A minibinder against a betaproteobacterial protein E-like domain

The starting design was a 76-residue minibinder directed against a surface-adhesin protein E-like domain-containing protein from unclassified Betaproteobacteria. All structures and binding effects described here were computed rather than measured.

Target sequence: MTEHCSRSTNALAHIAARFFAIFALVPFHAIADWQQIDQTESMVIYLDIDGITKISEDKRGVNNLIDFFIPQVAELNGKQITFQSFVREIEVDCRTYKQKTLRIIFFERTHASGQEVYRSEINSEWRDNPPTTGSGLLVDLACMPRSI

Starting design: NTITLKNDDEIITVTYDKPYTYEDGGKEITYISATDEDGRKVSLAANDIDEKKGKTKTVFFLMDFDNFEPKEYTLV

The binder met the target mainly through several strands and a loop near its C terminus. From the strands, binder Y22 and Y31 rested on target V73, while binder F61 and M63 reached target F68 and F86, respectively. The loop laid its own F65, F68 and P70 across hydrophobic target side chains, and its N67, E69 and E72 supplied polar contacts. Each step made one replacement in the template, meaning the best design up to that point.

1. Predicted binding by the N67T variant far surpassed that of the starting design. Binder N67 had hydrogen-bonded to target S124, made a backbone bond to T101 and leaned on R127. Threonine gave up S124 but added a backbone bond to target R88 and a hydrogen bond to R127, which also formed a salt bridge with binder D64. The branched side chain may have settled the loop against these arginines. This variant became the template.

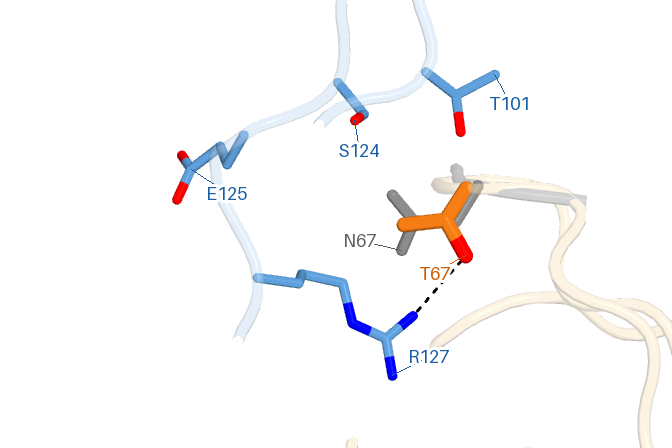
N67T near target T101, S124 and R127, with the old side chain in gray, the new one in orange and target residues in blue. Only one of the repeated predictions is pictured each time, with dashes for its possible hydrogen bonds; only those that persist from model to model count as bonds in the text.

2. The effect of P70Q was to reduce predicted binding sharply. In the binder's loop, proline had rested against target M43 and I66, whereas the glutamine variant could not be placed reliably. A flexible, polar residue probably supplied neither the backbone restraint nor the nonpolar surface of the ring.

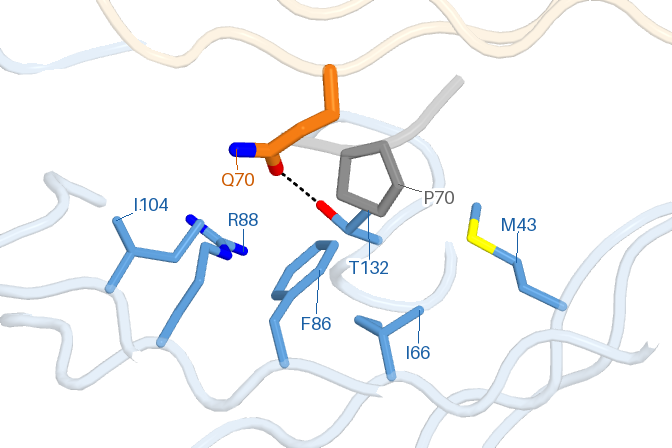
P70Q near target M43, I66 and F86.

3. When K71E was tried, the template remained by far the better predicted binder. The loop lysine had only grazed target M43, and glutamate found no lasting partner. However, binder T67 lost its backbone bond to target R88, suggesting that the charge reversal disturbed an already acidic loop.

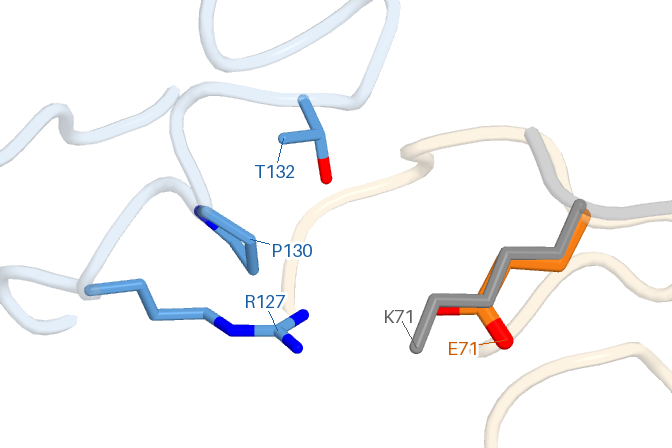
K71E with target R127, P130 and T132.

4. Modelled binding by the K71V variant trailed far behind that of the template. Valine also lacked a steady contact, and binder N47 and I49 parted from target S42 and E41, respectively. Since a neutral residue fared poorly too, added negative charge could not be the whole explanation for the preference for lysine.

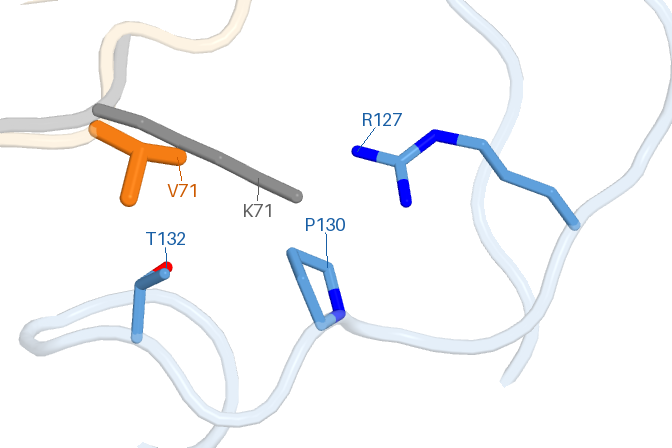
K71V with target R127, P130 and T132.

5. What E69T did was greatly weaken predicted binding. In the template, this loop glutamate lay against target R88; with threonine, no dependable binding arrangement emerged. A short, neutral side chain was presumably a poor partner for this basic part of the target.

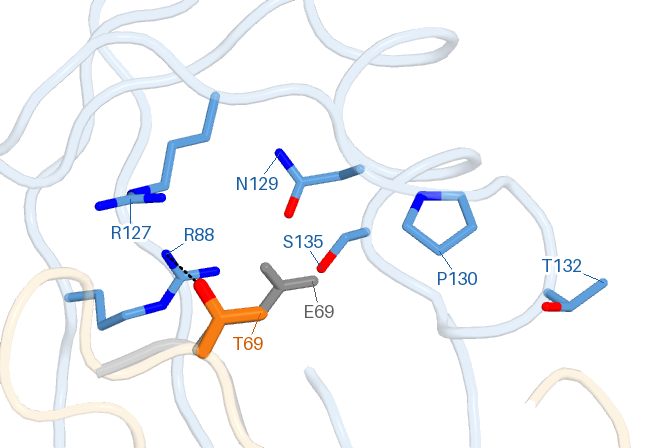
E69T near target R88, R127 and S135.

6. With E72D in place, the template was outperformed as a predicted binder. Aspartate preserved the hydrogen bonds to target T40 and S42 and to the backbone of E41 and S42, although it sat near the like charge of E41. Elsewhere, binder S33 and S43 gained hydrogen bonds to target E75. Making the same bonds with a shorter side chain may have seated the strands better. The new template carried both N67T and E72D.

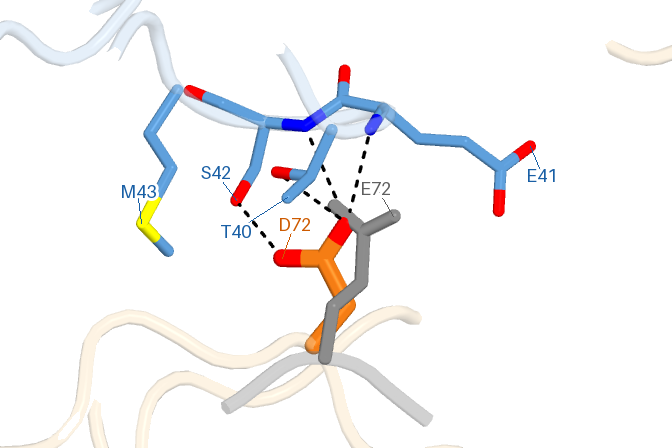
E72D beside target T40, E41, S42 and M43.

7. Computed binding by the V59I variant fell far below that of the template. On the binder's strand, valine had only brushed target E41 and S42, while isoleucine pressed against E41. Binder Y31, S33 and S43 each lost a contact with target E75, so the extra bulk may have nudged the sheet out of position.

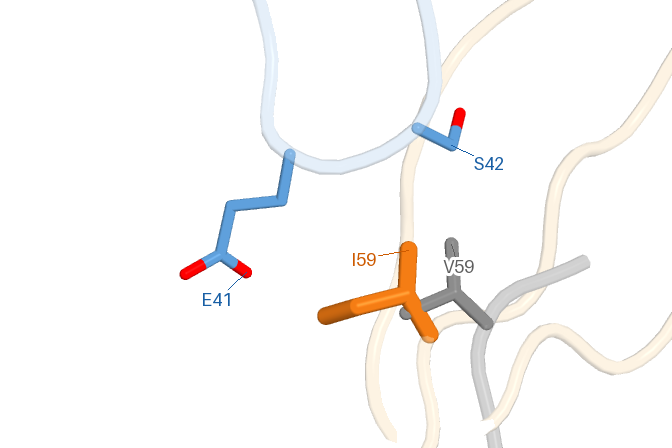
V59I beside target E41 and S42.

8. E69D cut predicted binding severely. In the current template, binder E69 formed salt bridges with target R88 and R127 and a hydrogen bond with S135. Aspartate kept both bridges and touched target P130, but lost the bond to S135. Together with step 5, this suggested that the position needed reach as well as charge.

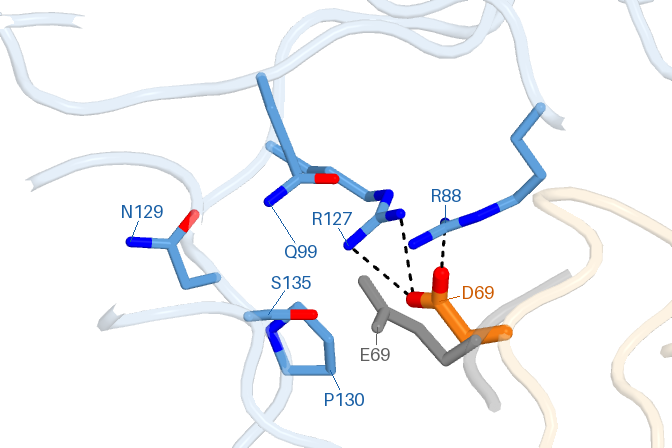
E69D near target R88, R127, P130 and S135.

9. Y31N left the template much the stronger predicted binder. The tyrosine had extended from its strand across target V73, A74, E75 and Q80, hydrogen-bonding to the last. Asparagine retained only V73, with a new bond to its backbone, which apparently could not make up for the broad aromatic surface.

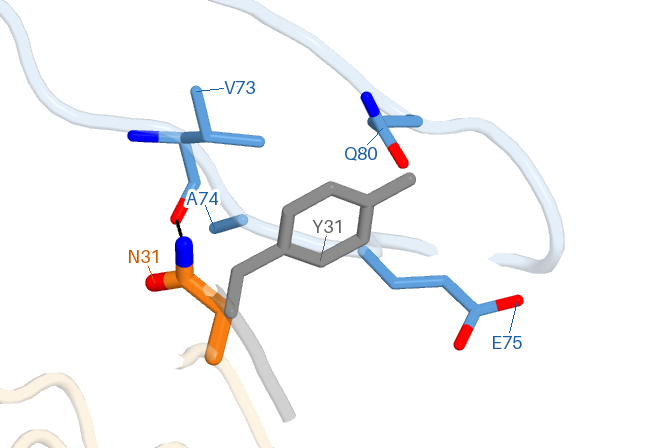
Y31N with target V73, A74, E75 and Q80.

10. Predicted binding by the F65L variant lagged behind that of the template. The loop phenylalanine had rested on target L76, whereas leucine only skimmed that residue and E75. Hydrophobic character alone seemed insufficient without the size of the ring.

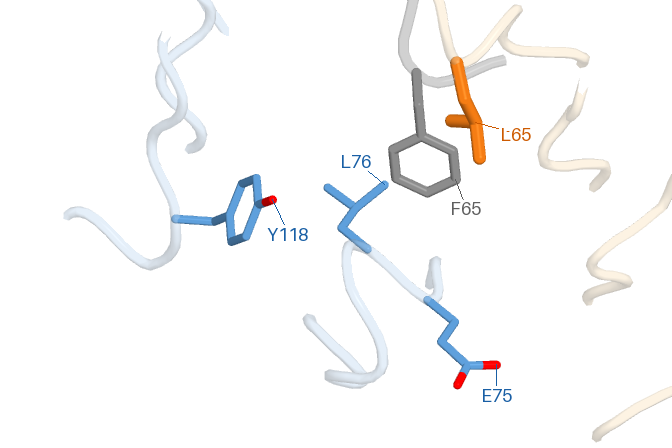
F65L near target E75, L76 and Y118.

11. The result of F68G was a steep drop in modelled binding. Binder F68 had covered the hydrophobic patch of target F86, I104 and F106, and the glycine variant had no reliable placement. Removing the side chain probably both uncovered the patch and loosened the loop.

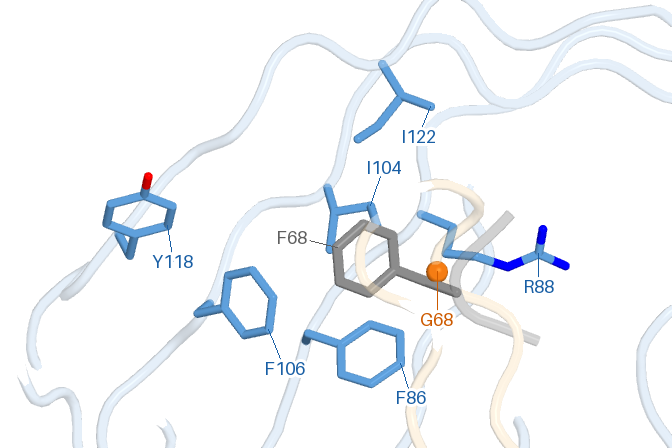
Binder replacement F68G near target F86, I104 and F106.

12. Against the M63I variant, the template was predicted to bind far better. Methionine had reached from its strand to target A74, F83 and F106, but isoleucine made only glancing contact with F83. Binder F68 also lost its hold on target F86. A long, flexible chain appeared to fit among these rings better than one branched near the backbone.

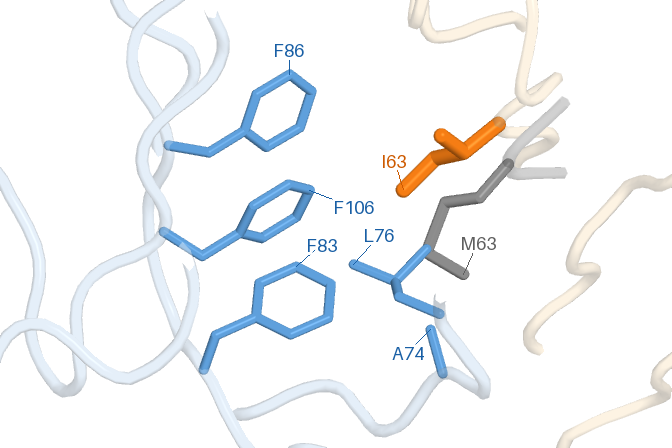
M63I among target A74, F83, F86 and F106.

13. Computed binding by the T30I variant fell short of the template's. Neither side chain at this strand position touched the target consistently. Binder Y22 and F61 lost contact with target Q80 and F83, respectively, but no direct interaction explained the outcome.

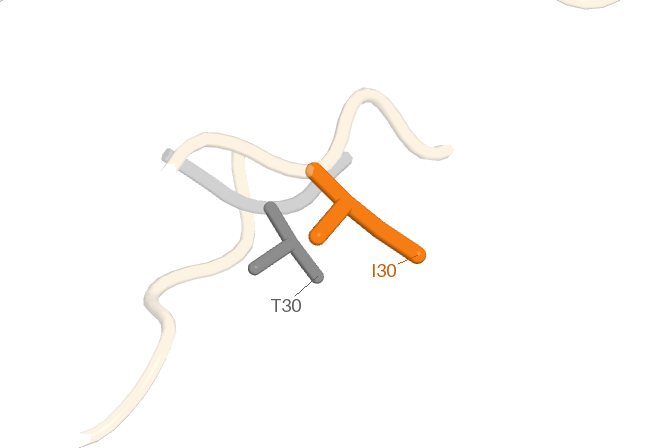
T30I, with no target residue close enough to be drawn.

14. What D72S did was lower predicted binding substantially. Of the aspartate's bonds to target T40, E41 and S42, serine kept only a link to S42. The binder shifted, and its Y22 lost target V73 and Q80. The carboxylate thus seemed to act as an anchor, worth more than any relief from repulsion by target E41.

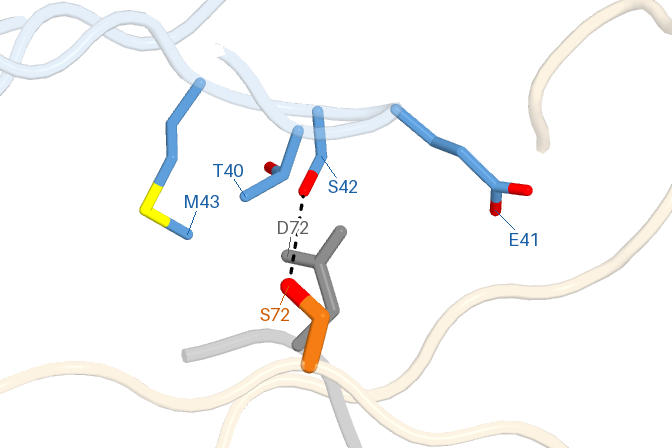
D72S beside target T40, E41, S42 and M43.

15. After Y31D, the template stayed far ahead in predicted binding. Aspartate held none of the tyrosine's contacts with target V73, A74, E75 and Q80. As with asparagine, loss of the ring was the likely cause, perhaps compounded here by a negative charge near target E75.

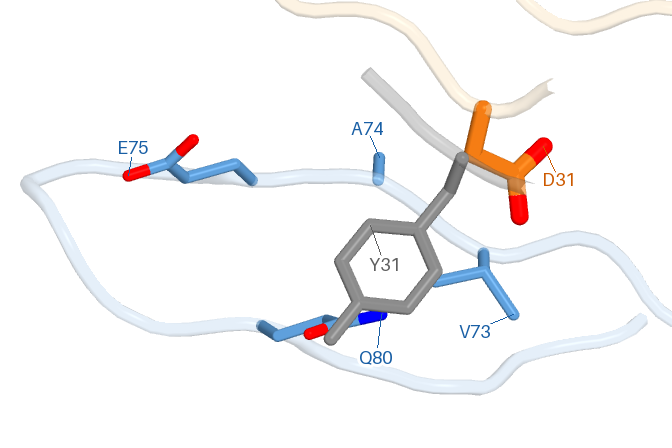
Y31D with target V73, A74, E75 and Q80.

16. Modelled binding by the F61L variant trailed that of the template. Binder F61 had sat among target F68, F83 and F86. Leucine kept the first but otherwise met target M43 and Q72, while binder Y31 lost target V73 and Q80. The aromatic cluster appeared to favor another ring.

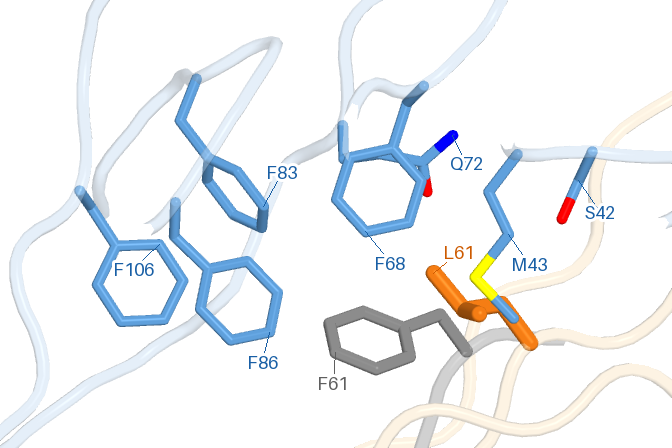
F61L among target M43, F68, Q72, F83 and F86.

The best design was therefore the template established in step 6, carrying only N67T and E72D. It was predicted to bind far better than the starting design, and its interface was modelled with confidence.

Final design: NTITLKNDDEIITVTYDKPYTYEDGGKEITYISATDEDGRKVSLAANDIDEKKGKTKTVFFLMDFDTFEPKDYTLV

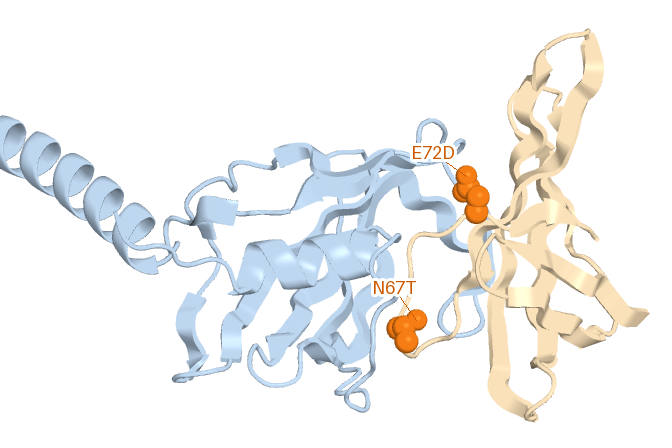
The final complex, with the target in pale blue, the binder in pale orange and the side chains from N67T and E72D as orange spheres.

Overall, the predictions favored a hydrophobic interface held in place by closely fitted polar contacts. On the binder's strands, this meant tyrosine at 31 for target V73 to E75 and Q80, and phenylalanine at 61 and methionine at 63 for the target's aromatic cluster. In the loop, it meant phenylalanine at 65 for target L76, phenylalanine at 68 for target F86, I104 and F106, and proline at 70 for target I45 and I66. The preferred polar residues were threonine at 67, beside target R88, T101 and R127; the longer acid, glutamate, at 69, reaching both arginines and S135; and the shorter acid, aspartate, at 72, gripping target T40 to S42. The predictions disfavored shrinking the aromatic residues, branching at 63, adding bulk at 59 and removing either acid. Even binder T30 and K71, which had little contact with the target, were better left unchanged among the replacements tried.